Changes to a minibinder against a bacterial MOSC domain-containing protein

The target was a bacterial MOSC domain-containing protein: MGSVAGIARRDAKRAPMQLLDSATITTAGGVADDFRGRPGKRQVTLLSADAWRRVCADLGRELAWTTRRSNLLIEGLPLPKCTGDIIRIGEVRLRITMEVDPCSRMEEQCAGLQAALSPDWRGGVACTVLAGGHIRLGDSVVLDVSG

The starting minibinder was: QPPTQAEIDAFVREARRAYAAFNGNDDAFMANTPLRRRFMRRGERLIRGLPPDSEQYRFLERVLDDMFGWVDEQ

Structure prediction before any mutation:
């Protein structure tokens, strides 16, 4: 069991990430008002706090997790390195659709960041929203393994 | 030098053909990391050569997003 350690959205591509204490998640819009929340493979993105800490340690840097531009930071739960599993946060259900591969925009943030994010799905996962609801910092995160 | 429309069209055609070989099995397509990364890297190189406010840029980013969940930010 893990927890929601961070919630973020942005108004436009590469705009500053806006940290939130809580958010509505919908099937139509992902994290509400996020610019990229439309239905599809990359509707909501999740980042493991443990993976981010390893990336920062490898680089010798202390970077805010929002540098990755992910929607949700997950503490205490290893994210699956596969498609199909369902992440539950209260009533919210998110189906993992893909690894989020880092692109060269990460190098603009920090030299070596793309390479540090590339192994072992450290870049996080993308999800589509199967069921919406309301989430807040500290909410429990549960993995339902797809069989 | 900016990519030509022909280069963009060829990329899109090749990417769509690769996806079609999976017969709608989206999970299997997305799980093929070498194939996915090859197309994404080509797509990235092409889109970086286009003006961000151009119709060609918007078209190509939409294709990359729809097929690979890729947006020019991460």
């Amino acid at each position: 069991m893990g927890s929601v350690a961070g919630i973020a959205r942005r108004d436009a591509k590469r705009a500053p990430m806006q940290l939130l204490d809580s958010a509505t998640i919908t099937t139509a819009g992902g994290v509400a008002d996020d610019f990229r929340g439309r239905p599809g493979k990359r509707q909501v993105t999740l980042l493991s706090a443990d993976a981010w800490r390893r990336v920062c340690a490898d680089l010798g840097r202390e970077l805010a997790w929002t540098t990755r531009r992910s929607n949700l930071l997950i503490e205490g739960l290893p994210l699956p390195k596969c498609t199909g599993d369902i992440i539950r946060i209260g009533e919210v259900r998110l189906r993992i659709t893909m690894e989020v591969d880092p692109c060269s925009r990460m190098e603009e943030q920090c030299a070596g960041l793309q390479a540090a994010l590339s192994p072992d799905w450290r870049g996080g996962v993308a999800c589509t929203v199967l069921a919406g609801g309301h989430i807040r910092l500290g909410d429990s995160v549960v993995l339902d393994v797809s069989g | 030098q900016p990519p030509t429309q022909a280069e963009i069209d060829a990329f899109v055609r090749e990417a769509r053909r690769a996806y079609a070989a999976f017969n709608g099995n989206d999970d299997a397509f997305m799980a093929n990391t070498p194939l996915r990364r090859r197309f994404m890297r080509r797509g990235e190189r092409l889109i970086r050569g286009l003006p961000p406010d151009s119709e060609q840029y918007r078209f190509l980013e939409r294709v990359l997003d729809d097929m690979f969940g890729w947006v020019d930010e991460q």

All structures and binding effects described here were computed predictions, not laboratory measurements.

The first variant put M40Q+E73R into the starting design, the initial parent. M40 rested against target D101, while E73 formed salt bridges with target R10 and R42. Following these changes, the binder was predicted to bind far less tightly. No reliable pose emerged, but a positive charge among arginines was a plausible cause.

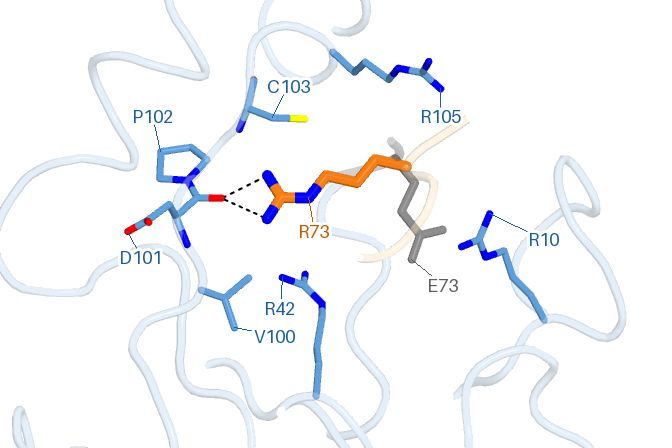
E73R near target R10, R42 and R105, with the old side chain gray, the new one orange and target residues blue. Dashes in these pictures mark polar contacts in a single prediction; some don't hold up in repeat predictions, and the text doesn't count them.

In D27E+E44K, D27 had paired with target R95, and E44 had hydrogen-bonded to target S104. Against the parent, predicted binding was far weaker. E27 only grazed target T83 and G84, K44 found no steady partner, and binder R36 and R37 lost their bridges to target E99. Either change could have loosened this polar network.

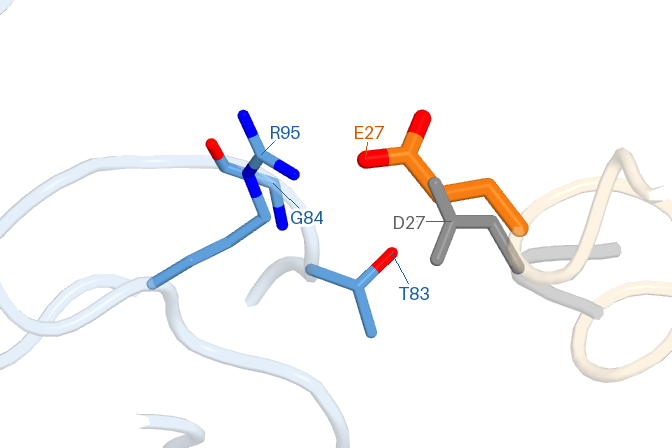
D27E with target T83, G84 and R95.

F68M+D72Y altered a slight contact with target M98 and an aspartate bridging target R14 and R105. The bottom line was much poorer predicted binding. The binder could not be placed with confidence; the lost charge seemed the likelier culprit, though it was not isolated.

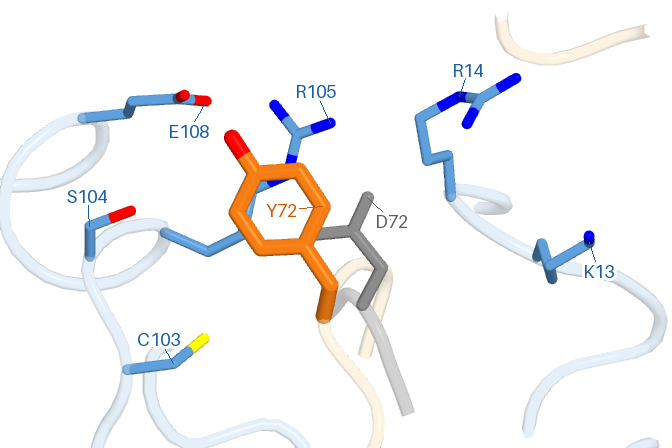
D72Y with target K13, R14 and R105.

R48L+F68L replaced an arginine that hydrogen-bonded to target S104 beside the like-charged R105, and the phenylalanine skimming target M98. The likely effect was binding about as strong as before, and the parent stayed. Both leucines made only glancing contacts, suggesting that neither original side chain was essential.

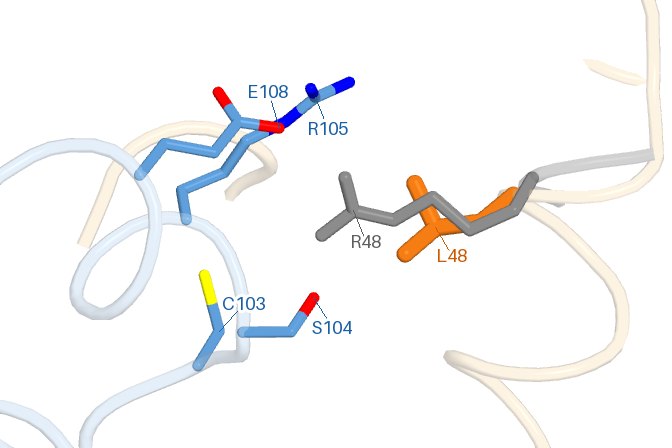
R48L with target S104 and R105.

D26N+E73N neutralized two acids, the first paired with target K41 and the second with target R10 and R42. When these went into the binder, predicted affinity fell. N26 hydrogen-bonded to target K41 and N73 lay against target R69, apparently poor substitutes for salt bridges.

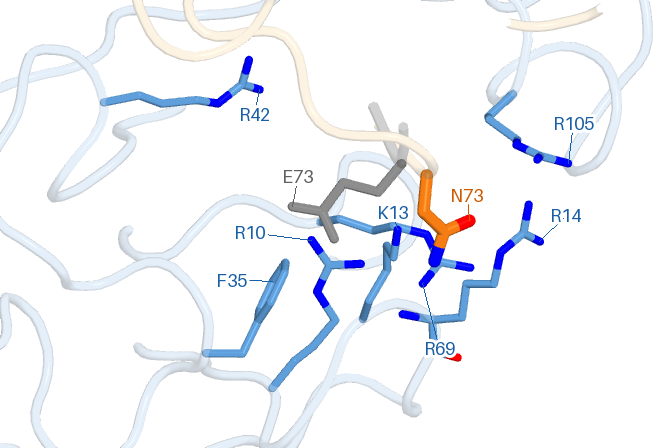
E73N with target R10, R42 and R69.

In R37K+E61A, R37 had bridged target E99 and D101 and reached the backbone of S118, while E61 had paired with target K13. Following these changes, the binder was expected to hold far less tightly. There was no dependable pose to inspect. Lysine may have lacked arginine's reach and spread of hydrogen bonds, and alanine could form no salt bridge.

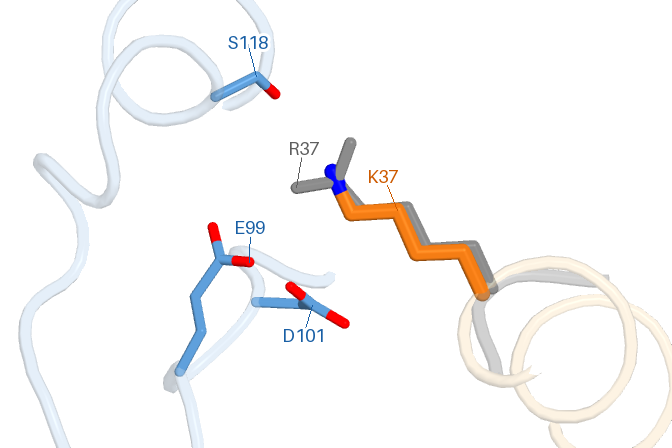
R37K with target E99, D101 and S118.

V71N+E73Q changed the binder's tail, where V71 lay against target K13 and R36, and E73 engaged target R10 and R42. Compared with the parent, modelled binding was much weaker. N71 settled against target R42 and Q73 hydrogen-bonded to target R69, but neutral amides probably could not make up for the missing charge.

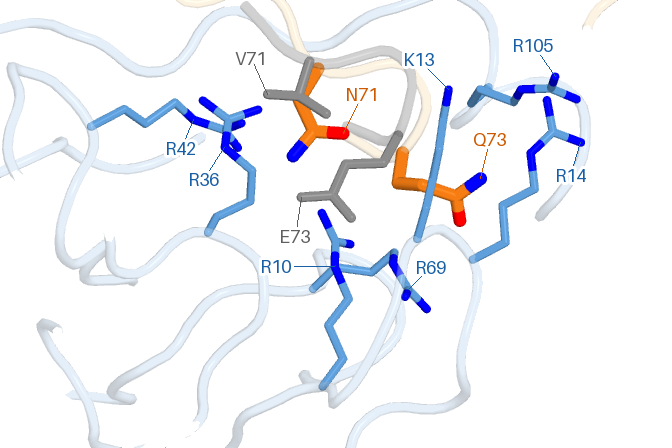
V71N+E73Q with target R10, R36, R42 and R69.

R37H+D65Q replaced the arginine bridging target E99 and D101 and the aspartate bridging target R36 and R38. The upshot was far poorer predicted binding. H37 kept hydrogen bonds to both acids without salt bridges, and Q65 scarcely reached the arginines. The shorter, mostly neutral histidine was a reasonable suspect, although both sites lost charge pairing.

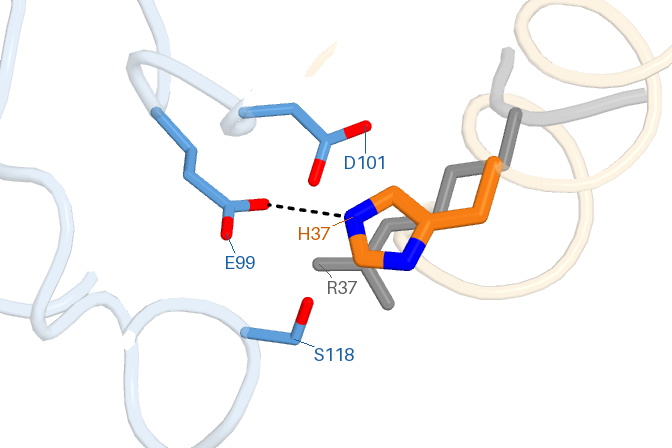
R37H with target E99, D101 and S118.

M67G+E73Y changed a methionine brushing target K41 and, again, the glutamate held by target R10 and R42. The expected effect was much weaker binding. No trustworthy pose resulted. Tyrosine lacked the charge, and glycine may also have frayed the binder's fourth helix.

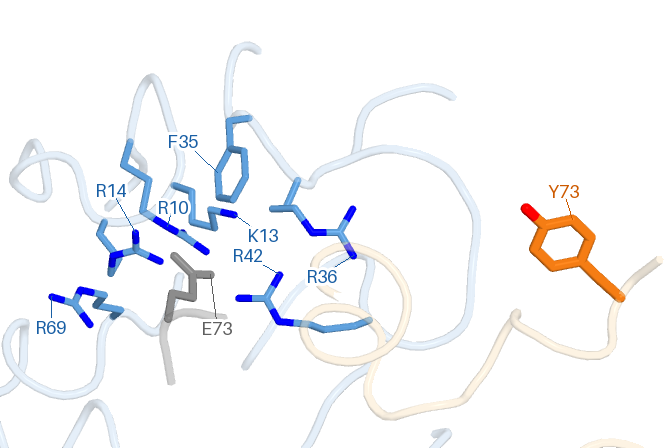
E73Y laid onto the parent's pose, with target R10, F35, R42 and R69.

In D27N+W70L, the old residues had paired with target R95 and leaned on target C103, respectively. With these changes in the binder, computed affinity dropped sharply. N27 touched target T83 instead of bridging R95, and L70 made no lasting contact. Losing holds at separate sites may have compounded the damage.

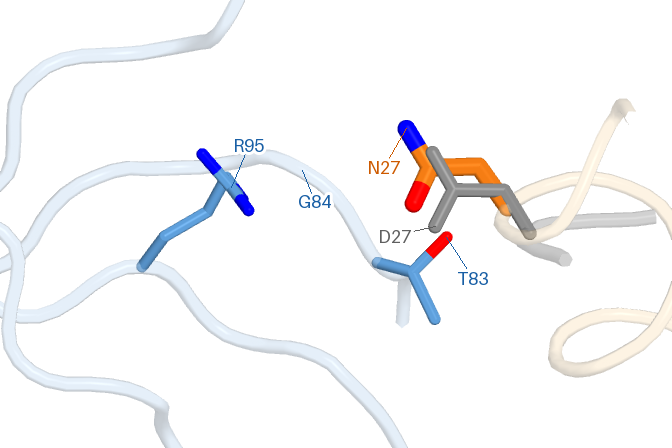
D27N with target T83, G84 and R95.

D72W+E73I replaced both tail acids, which together bridged target R10, R14, R42 and R105. Following this pair, the binder was predicted to bind much less tightly. Its placement was uncertain, but hydrophobic side chains presumably suited this strongly basic patch poorly.

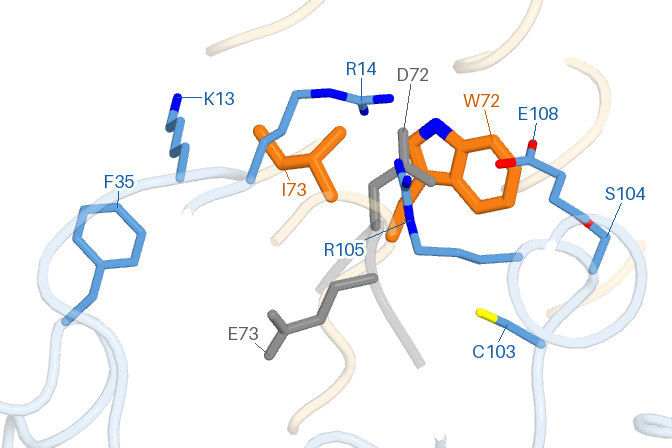
D72W+E73I with target R14, F35 and R105.

In M30F+R62E, M30 had nestled against target K41 and M98, while R62 had sat near the like-charged target R38. Against the parent, predicted binding was stronger, and this variant became the new parent. F30 kept the same partners, E62 had no steady contact, and binder T33 gained a hydrogen bond to target E99, although binder R36 lost its salt bridges. The ring may have fitted better, or the charge reversal may have relieved repulsion; the two could not be separated.

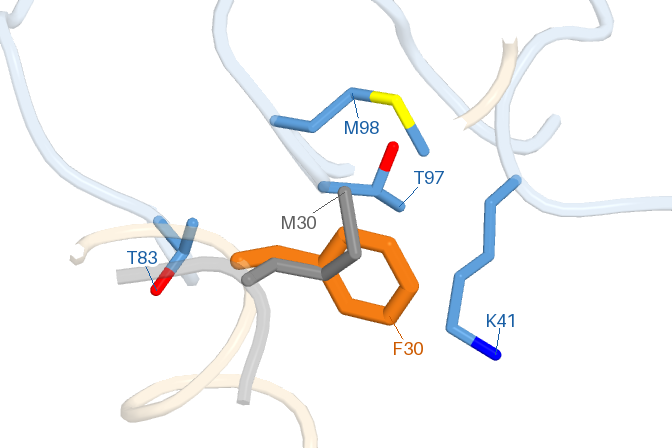
M30F with target K41 and M98.

R48E+V71I altered the arginine hydrogen-bonded to target S104 and the valine resting on target R36. The bottom line was poorer modelled binding than the new parent's. E48 had no stable partner, whereas I71 touched both target R36 and R42. Since leucine had been tolerated at binder position 48, the contacts did not clearly explain the decline.

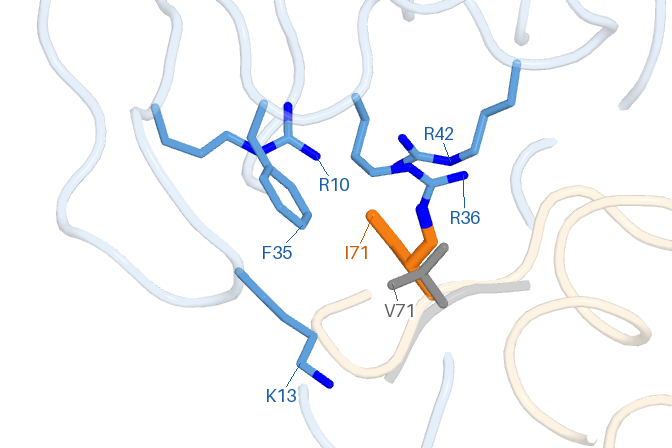
V71I with target R36 and R42.

F30S+E73Q replaced the ring lying on target K41 and M98 and the glutamate now bridging target R10 and R69. The predicted effect was far weaker binding. S30 hydrogen-bonded to target K41 but left M98, and Q73 stayed near the arginines without salt bridges. Lost packing and lost charge could both have contributed.

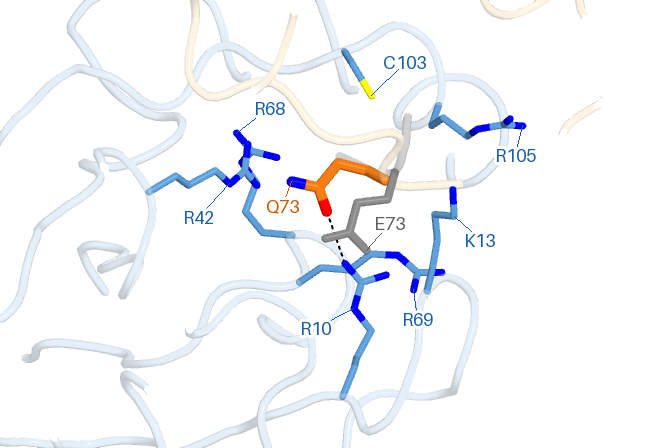
E73Q with target R10, R69 and C103.

In R37L+V71P, R37 had bridged target E99 and D101, and V71 had touched target R36. When these were introduced, predicted affinity fell steeply. No convincing pose remained. Leucine could not pair with the acids, and proline may have distorted the tail.

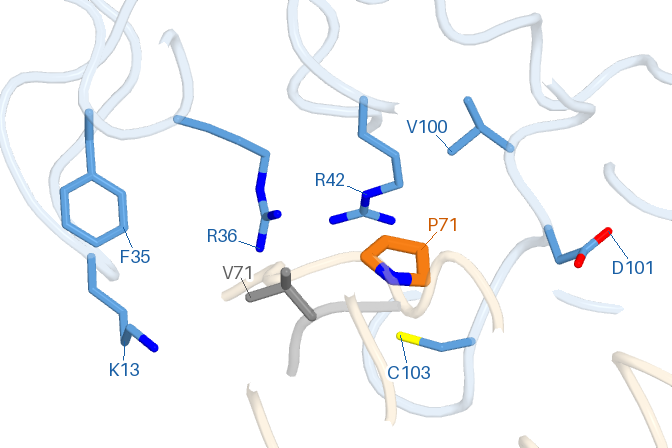
V71P with target K13, R36 and R42.

T33V+D65M changed the threonine hydrogen-bonded to target E99 and the aspartate bridging target R36 and R38. Following these changes, the binder was predicted to bind more tightly, and it became the parent. V33 packed against target W121, M65 only brushed the arginines, and binder E73 picked up a bridge to target R36. The new hydrophobic contact may have helped, and the D65 bridges appeared dispensable in this setting.

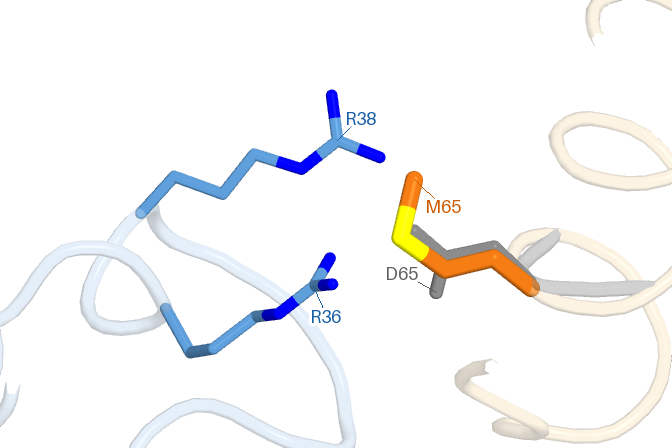
D65M with target R36 and R38.

G49A+W70Y changed a glycine with no regular target contact and the tryptophan lying on target C103. Relative to the parent, computed binding was far weaker. A49 still had no partner, Y70 only skimmed target R42 and C103, and binder D72 and E73 lost hydrogen bonds to target R14. The larger ring may have helped seat the tail, though alanine's part was not excluded.

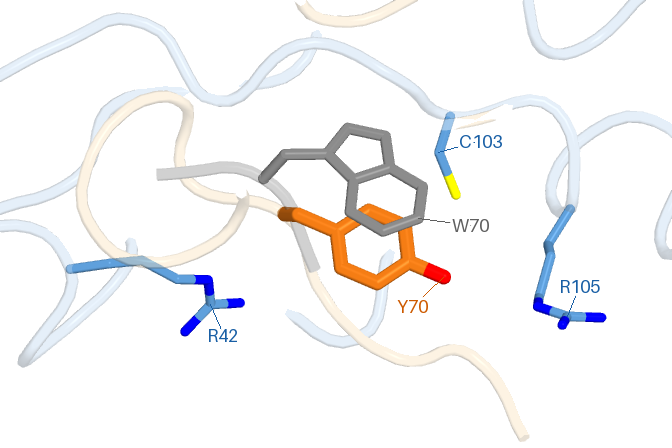
W70Y with target R42, C103 and R105.

The best design carried M30F+T33V+R62E+D65M and was predicted to bind far better than the start: QPPTQAEIDAFVREARRAYAAFNGNDDAFFANVPLRRRFMRRGERLIRGLPPDSEQYRFLEEVLMDMFGWVDEQ

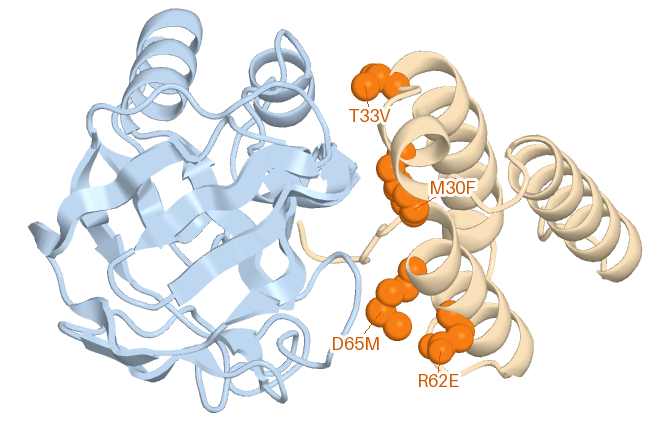
The final complex, with the target pale blue, the binder pale orange and side chains differing from the start as orange spheres.

Overall, the predictions favored an acidic binder tail against the target's arginines, with D72 facing target R14 and R105, and E73 facing target R10, R36 and R69. Every variant replacing E73 fared worse, though each carried a second change. They also favored binder R37 against target E99 and D101, binder D26 and D27 against target K41 and R95, and binder E44 at target S104.

Around these polar contacts, the preferred binder had hydrophobic side chains: F30 on target K41 and M98, V33 on target W121, and W70 on target C103. F30 and V33 arrived with E62 and M65, respectively, so the credit remained shared. Binder positions 48 and 68 tolerated leucine together, and position 65 did not require an acid. The predictions argued against neutralizing or reversing the tail's charges, replacing binder D27 or R37, or shrinking the rings at binder positions 30 and 70.